The target was a PemK/MazF family toxin from a type II toxin-antitoxin system: MNAFTDDIDSNGETAPGRYGPAATTEADPREVGRVRTEYSPAHDGDPDPGEIVWTWVPYEEADGRGKDRPVLVVAREAAGTVLAVQLSSRRHDGDREWVPIGSGPWDRSGRDSWVDVDRVLRLHDAGMRREACALDRMRFDLVRQRLRERYGWT

The starting design was a helical minibinder of 81 residues: SRKEIIEEKIKITKKAIYGVERLGDALFDGPAAFFEVGLDLGKTAEEVKEMLANPNLEEDMQAEKLRLKAILYALEEELAQ

Here is the predicted structure of the unmutated complex.
């Protein structure tokens, strides 16, 4: 019964994706194999492109520090992991690597958000917290197109 | 070699960009978080205090990130030649 409460981040030690074999890692999106990027979010089943989930996102310096953040699932890998890009409510105007996606239920403050397409994360199903949250198809397709242009994903 | 020099400059520039990104996120979280990240990145306490006293800090950090990215893009173009 305590497994449900282990998703609550009180000090970062219980955040899904921080430690162990299900830890979130950085992927090299130019070296991934075939991926499925078709928009298919669902409230049930496996997390799929279009869904927004929460995971521990390590800092790029890989110093053991990081932050629990919402991420947008953008691809499913053949091995069963997903590729995702992080969300931020900090303004990123003028930065070509940050795609504006507006507001939605992932931020209760109603702030606009951006996604970072320059940094692709690999997540395991056991390393995320799901809240039945998705980006709509039109906004997802804009992110998907940017990823296709940047990395050659089909 | 020329290629190795450019690659080293790219690495240094990327590290600077990552630092500005961390400072930006920390500033969004509050001045205590910003202070901790500033010290971790090697700034003195006086330097961080001066940054936090700057009313245009957020705008200045965004401008610095974009400047560094322009440098990075130029280096990457030079490497491709």
């Amino acid at each position: 019964m305590n497994a449900f409460t282990d998703d609550i981040d009180s000090n970062g030690e219980t955040a899904p994706g921080r430690y162990g074999p299900a830890a979130t890692t950085e992927a090299d999106p130019r070296e991934v194999g075939r991926v499925r990027t078709e928009y298919s979010p669902a409230h049930d089943g496996d997390p799929d492109p279009g869904e927004i989930v929460w995971t521990w996102v390590p800092y790029e310096e890989a110093d053991g520090r990081g932050k629990d953040r919402p991420v947008l699932v953008v691809a499913r890998e053949a091995a069963g992991t997903v590729l995702a890009v992080q969300l931020s409510s900090r303004r990123h105007d003028g930065d070509r690597e940050w795609v504006p996606i507006g507001s939605g239920p992932w931020d209760r403050s109603g702030r606009d958000s951006w996604v970072d397409v320059d940094r692709v994360l690999r997540l395991h199903d056991a390393g995320m917290r799901r809240e039945a949250c998705a980006l709509d198809r039109m906004r997802f397709d804009l992110v998907r197109q940017r990823l296709r242009e940047r990395y050659g994903w089909t | 070699s020329r290629k190795e020099i450019i690659e080293e400059k790219i690495k240094i520039t990327k590290k600077a960009i990552y630092g500005v990104e961390r400072l930006g996120d920390a500033l969004f979280d509050g001045p205590a978080a910003f202070f901790e990240v500033g010290l971790d990145l090697g700034k003195t306490a006086e330097e961080v205090k001066e940054m936090l006293a700057n009313p245009n800090l957020e705008e200045d950090m965004q401008a610095e990130k974009l400047r560094l990215k322009a440098i990075l893009y130029a280096l990457e173009e030079e490497l491709a030649q």

The site lay mostly in loops and was highly charged. It included the target's Y59, E60, E61, D63 and R65, the strand residues K67 and R69, and a loop running from S89 to E97. Binder helix 1 spanned the site from E60 to R90, helix 2 lay near D63, and helix 4 followed the loop from H92 to E97. Affinity was never measured; all structures and outcomes here are computed predictions.

## Step 1: Y18I

Carrying Y18I, the binder was predicted to attach to the target about as firmly as before. Y18, in helix 1, had rested against the target's E60, which the smaller isoleucine only grazed. That contact therefore seemed to contribute little. The starting sequence remained the working design.

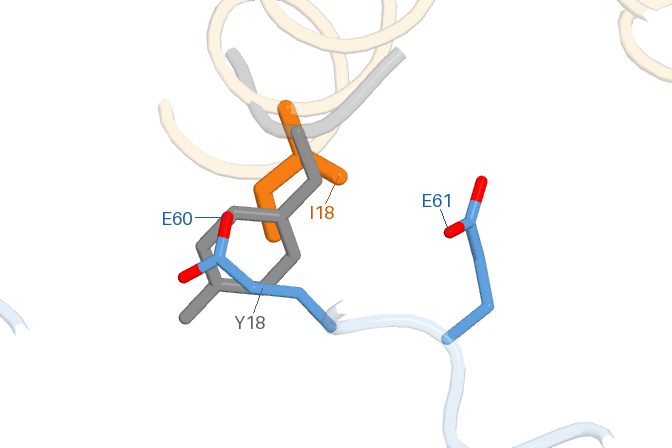
Y18I, with the old side chain in gray, the new one in orange, and target residues E60 and E61 in blue. In every panel, a dashed line is a polar contact in that particular model; some don't hold up in repeat predictions, and the text doesn't count them.

## Step 2: Y18K

Introducing Y18K gave no real shift in predicted binding. A lysine might have paired with the target's acidic E60, but it hardly reached that residue and formed no salt bridge. Further along helix 1, R22, D25 and F28 lost contacts with the target's Y59, R69 and R111, respectively, at no evident cost. The change was not kept.

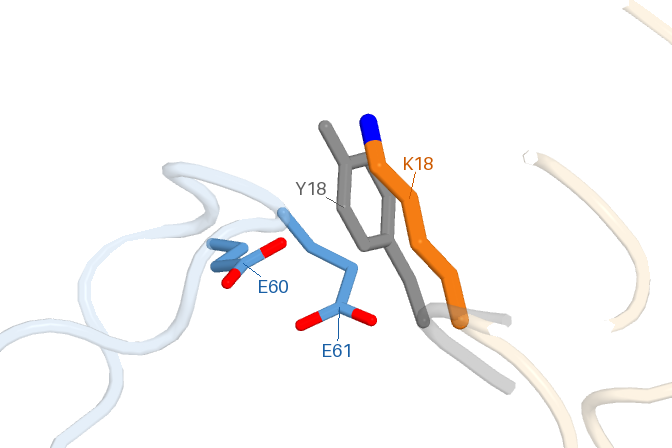
Y18K beside target residues E60 and E61.

## Step 3: D29A

With D29A, the binder's modelled hold on the target loosened sharply. D29, in helix 1, had formed a salt bridge with the target's K67. Alanine has no charge to offer that lysine, and the variant could not be placed reliably, suggesting that the pair helped anchor the helix. D29 was retained.

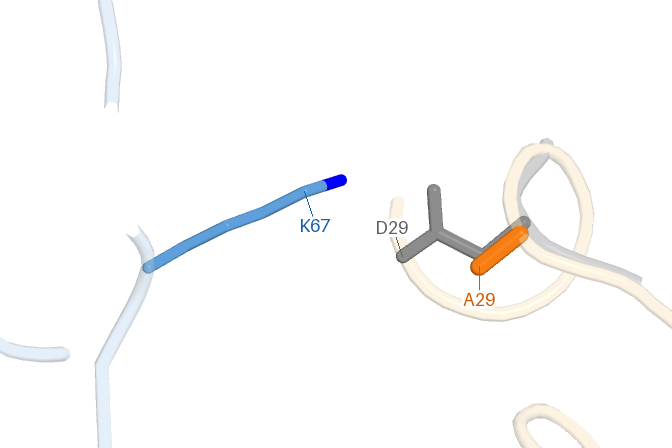
D29A laid onto the earlier design's pose, with target residue K67.

## Step 4: E21V

Introducing E21V lowered predicted binding. In helix 1, E21 had formed a salt bridge with the target's R90 while lying near the like-charged D95. The short, nonpolar valine made only marginal contact with R90. Losing the attraction apparently outweighed any relief from repulsion, and the glutamate stayed.

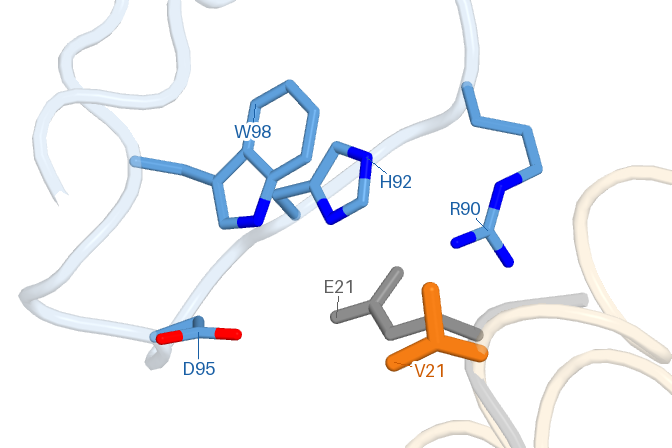
E21V among target residues R90, H92, D95 and W98.

## Step 5: L66N

Placed in the working design, L66N appeared strongly unfavorable to computed binding. L66, in helix 4, had lain against the target's G94 and D95; with asparagine, no dependable pose emerged. Glycine leaves the loop backbone accessible, and a leucine probably covered it better than a small polar amide could. The change was dropped.

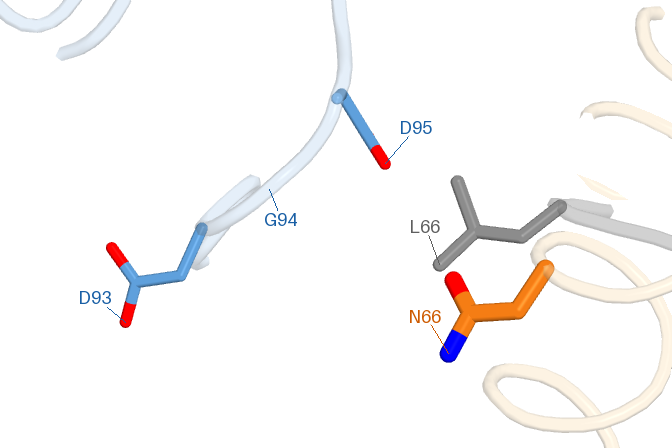
L66N next to target residues D93, G94 and D95.

## Step 6: Y18K+K69R

For Y18K+K69R, binding was expected to fall steeply. Y18 had touched the target's E60, and K69, in helix 4, had formed salt bridges with its D95 and E97. The variant's placement was too uncertain to read. Because Y18K alone had been neutral, suspicion fell on K69R, whose broader charged group may have fitted poorly between the two acids, although a joint effect remained possible. Neither change was kept.

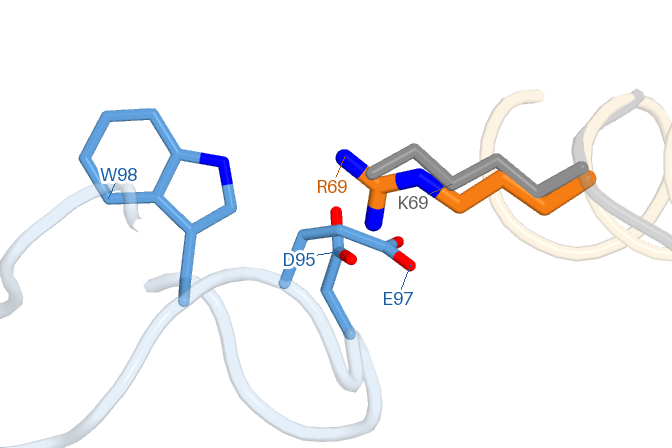
K69R superimposed on the earlier design's pose, with target residues D95, E97 and W98.

## Step 7: G24E

Carrying G24E, the binder was predicted to attach far less firmly. G24, in helix 1, had been just within reach of the target's R90. An acid there might seem a natural partner for the arginine, but the variant had no well-defined pose. The helix may have passed too close to the target to admit a glutamate, and the glycine stayed.

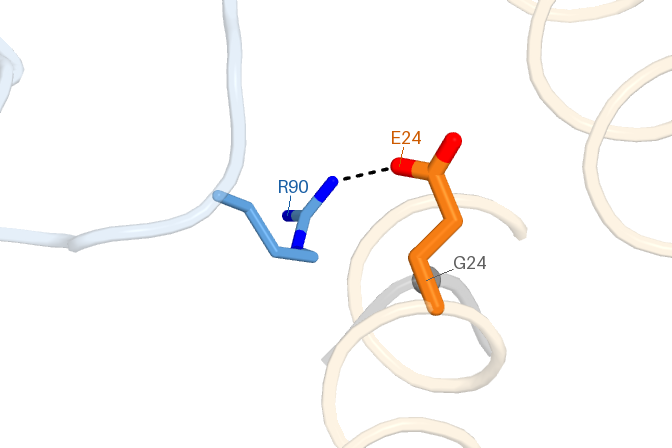
G24E beside target residue R90.

## Step 8: Y18N+G24D

Introducing Y18N+G24D produced a large decline in predicted binding. Y18 had met the target's E60 and G24 had skirted its R90, but no trustworthy contacts could be assigned to their replacements. Neither change was tested alone. Still, position 18 had tolerated two substitutions, and the result fitted the idea that position 24 lacked room for an acid. Both changes were discarded.

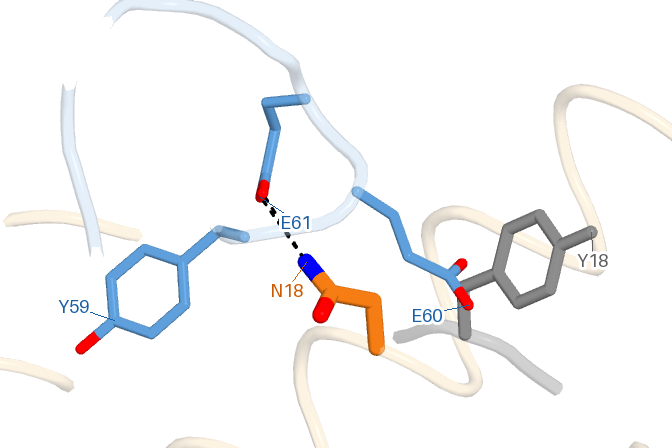
Y18N near target residues Y59, E60 and E61.

## Step 9: Q62W

With Q62W, the binder's predicted hold tightened. Q62, in helix 4, had made a hydrogen bond to the backbone of the target's D93. Tryptophan, also a hydrogen-bond donor, preserved that bond and laid its broad ring against R91 and D93. Elsewhere, the binder's Y18 gained hydrogen bonds to the target's E61 and E60 backbone, along with packing against E61. These additions plausibly explained the gain, and Q62W entered the working design.

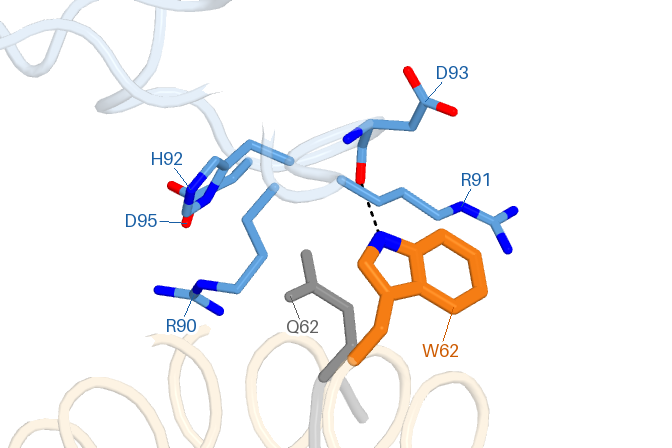
Q62W with target residues R90, R91, H92, D93 and D95.

## Step 10: E21R

Introducing E21R greatly reduced computed binding. The change replaced the acidic partner of the target's R90 with another arginine, and the complex could no longer be modelled with confidence. Repulsion from R90 would explain why reversing the charge cost more than removing it had in step 4. The target's nearby D95 evidently did not compensate, and E21 was retained.

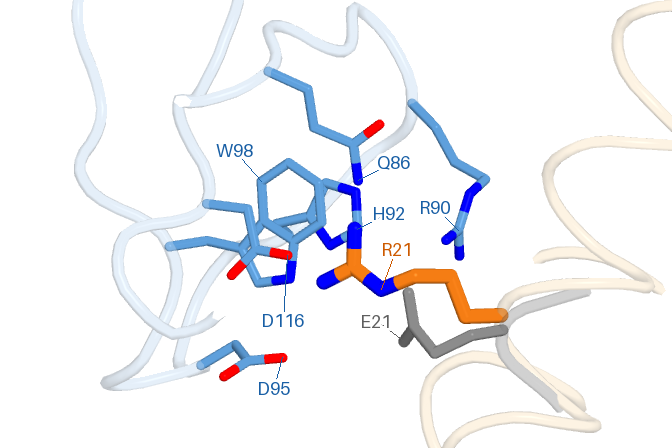
E21R laid onto the earlier design's pose, with target residues including R90, H92, D95 and W98.

## Step 11: D40R

In the working design, D40R appeared favorable to predicted binding. By this stage D40, in helix 2, formed a salt bridge with the target's R65 but sat near its like-charged E61. Arginine removed that acidic pairing and packed against R65, while the binder's R22 was no longer close to R65. Arginines can stack despite their shared charge, but trading a salt bridge for such a pair did not clearly explain the gain. D40R was carried forward.

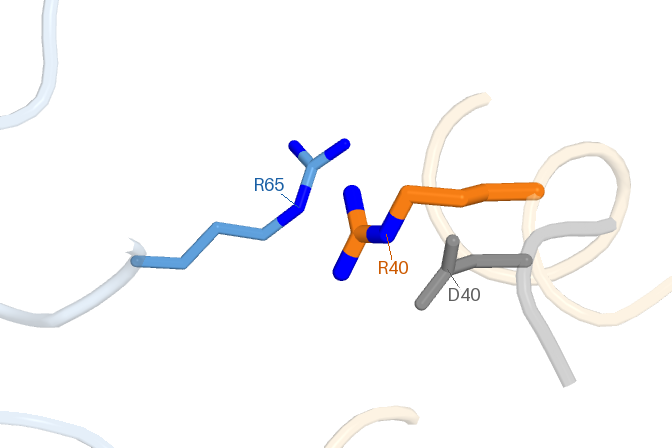
D40R beside target residue R65.

## Step 12: K65L

For K65L, binding was expected to drop sharply. K65, in helix 4, had made a hydrogen bond with the target's H92 and both packing and a salt bridge with D95, despite the nearby positive charge of R90. Leucine can supply neither polar interaction, which probably explained why the variant found no convincing pose. The lysine stayed.

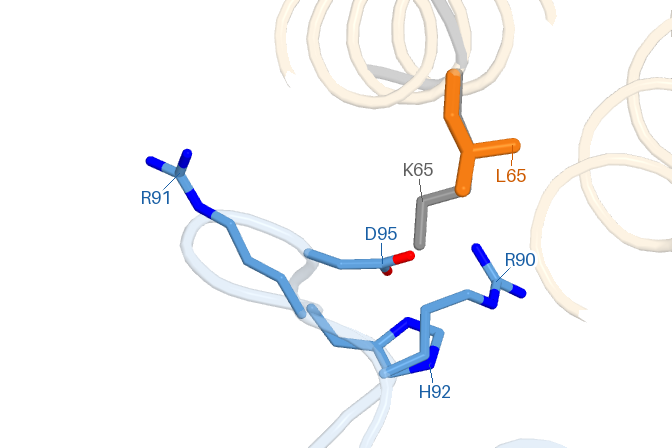
K65L overlaid on the earlier design's pose, with target residues R90, R91, H92 and D95.

## Step 13: K69M

Carrying K69M, the binder was predicted to attach much more weakly. Methionine resembles lysine in shape but cannot form its salt bridges to the target's D95 and E97, and the pose became uncertain. Together with step 6, this suggested that the position needed a positive charge, perhaps specifically the compact tip of a lysine. The change was rejected.

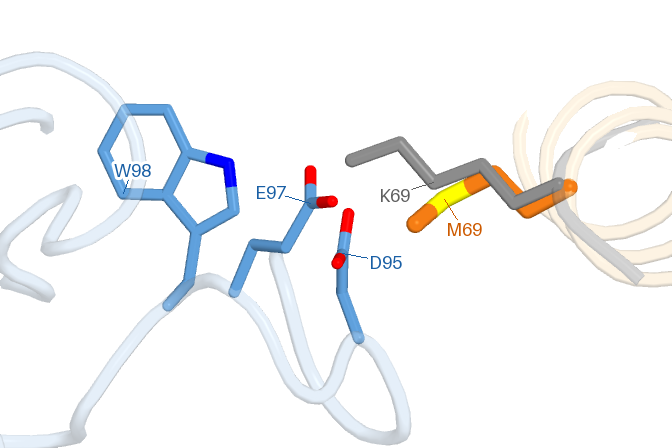
K69M laid onto the earlier design's pose, with target residues D95, E97 and W98.

## Step 14: E21V+L66T

Introducing E21V+L66T brought a steep decline in modelled binding. V21 made a backbone hydrogen bond to the target's R90 but lacked the salt bridge, and T66 lost the leucine's steady contact with G94 and D95. The binder shifted, so that its F28 left the target's S89 and its W62 lost the hydrogen bond to D93. New links, from its R40 to the target's D63 and its Y73 to the R96 backbone, did not make up the difference. Both positions had been sensitive earlier, so both changes may have contributed. Neither was kept.

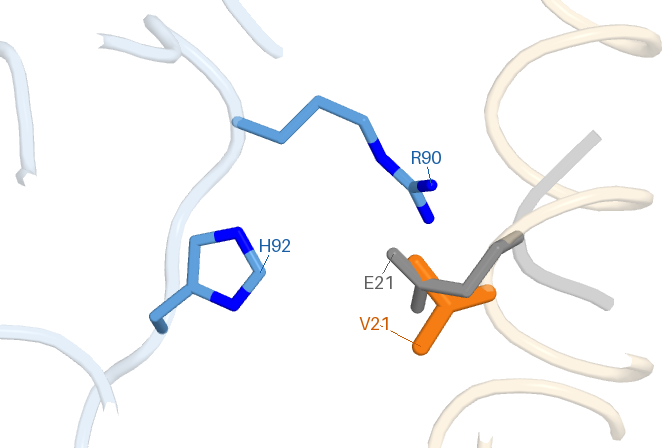
E21V with target residues R90 and H92.

## Step 15: E21D

With E21D, the predicted hold on the target loosened. Aspartate preserved the salt bridge with the target's R90 and added a backbone hydrogen bond to it. However, it lay close to the target's acidic D95, and the binder's L66 no longer touched D95. The longer glutamate seemed to reach R90 with less disturbance to its surroundings, and it was retained.

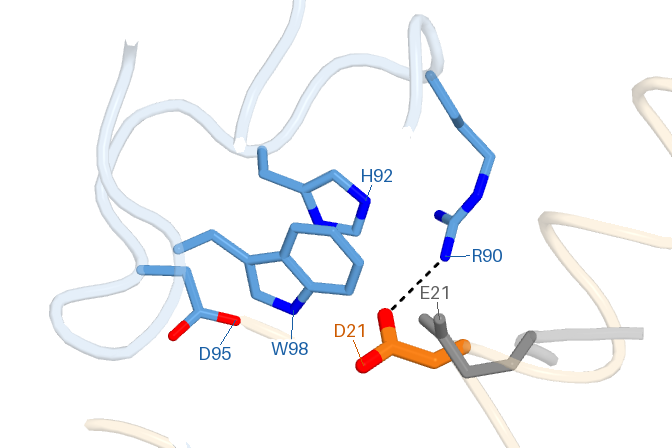
E21D among target residues R90, H92, D95 and W98.

## Step 16: Y18I+L41K

Introducing Y18I+L41K raised predicted binding. I18 rested against the target's E60 and E61, as the tyrosine had. In helix 2, L41 had made no lasting contact, whereas K41 formed a salt bridge with E61. The binder's D25 also gained one with the target's K67. Since Y18I had been neutral in step 1, the lysine was the likelier source of the gain, although that test used an earlier design. Both changes joined the working design.

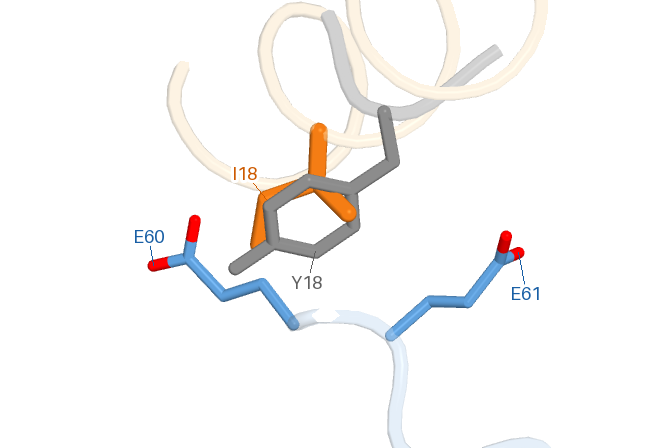
Y18I beside target residues E60 and E61.

## Step 17: W62Q

Placed in the working design, W62Q seemed inconsequential for computed binding. Glutamine kept the hydrogen bond to the backbone of the target's D93 but gave up the packing against R91 and D93, and the binder's D29 came near the target's D6. The contacts did not explain why the ring helped in step 9 yet was dispensable here. With nothing gained, W62 stayed.

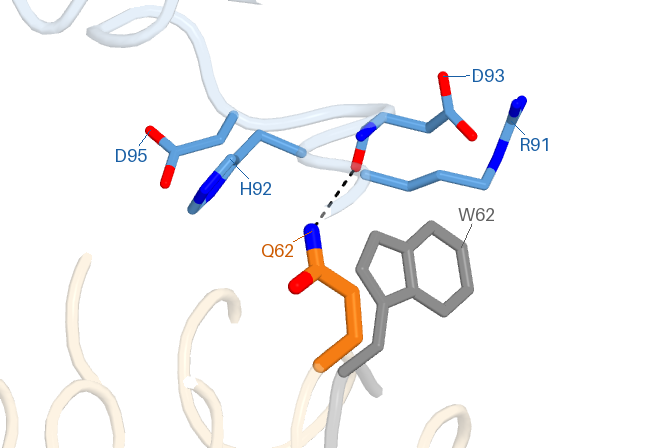
W62Q with target residues R91, H92, D93 and D95.

## Step 18: R22M+D25E

For R22M+D25E, binding was expected to fall substantially. In helix 1, M22 still touched the target's E61 but lost the arginine's salt bridge to it and its packing against Y59. E25 kept the salt bridges to the target's K67 and R69 and added one to R90, while the binder's E21 lost its backbone hydrogen bond to R90. The losses at position 22, the longer acid at 25, or both could have been responsible. Neither change was adopted.

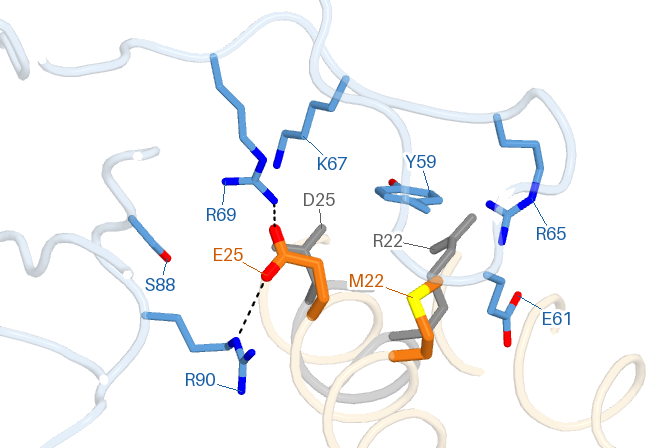
R22M+D25E with target residues including Y59, E61, K67, R69 and R90.

## The final design and the target's preferences

The best design came from step 16 and carried Y18I+D40R+L41K+Q62W. It had a confidently modelled interface and was predicted to bind far better than the start.

Final sequence: SRKEIIEEKIKITKKAIIGVERLGDALFDGPAAFFEVGLRKGKTAEEVKEMLANPNLEEDMWAEKLRLKAILYALEEELAQ

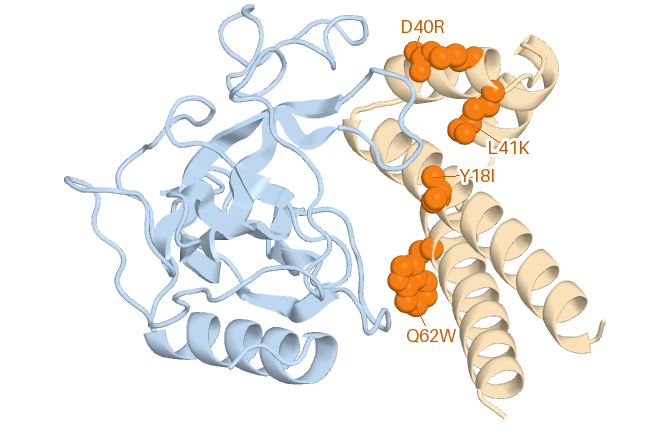
The whole final complex, with the target in pale blue, the binder in pale orange, and side chains that differ from the start as orange spheres.

The predictions favored acids on binder helix 1 facing the target's basic residues: a glutamate at 21 for R90, D25 for K67 and R69, and D29 for K67. Position 24 fared best as glycine. The binder's R22 met the target's Y59 and E61, and its F28 covered S89, R90 and R111, although R22, D25 and F28 were never tested individually.

On helix 4, the predictions favored lysines at 65 and 69 for the target's H92, D95 and E97, and a leucine at 66 against G94 and D95. The binder's Y73, also untested, contacted R96 and E97. On helix 2, arginine at 40 and probably lysine at 41 helped, near the target's R65 and E61. Position 18 was permissive, and 62 ultimately accepted either tryptophan or glutamine, both of which bonded to the target's D93 backbone.

The predictions argued against removing the charge at 21, 29, 65 or 69, shortening or reversing the acid at 21, placing an acid at 24, and putting a small polar residue at 66. Even changes that preserved charge called for caution, since E21D lowered predicted binding, and K69R and D25E each appeared in a pair that lowered it greatly.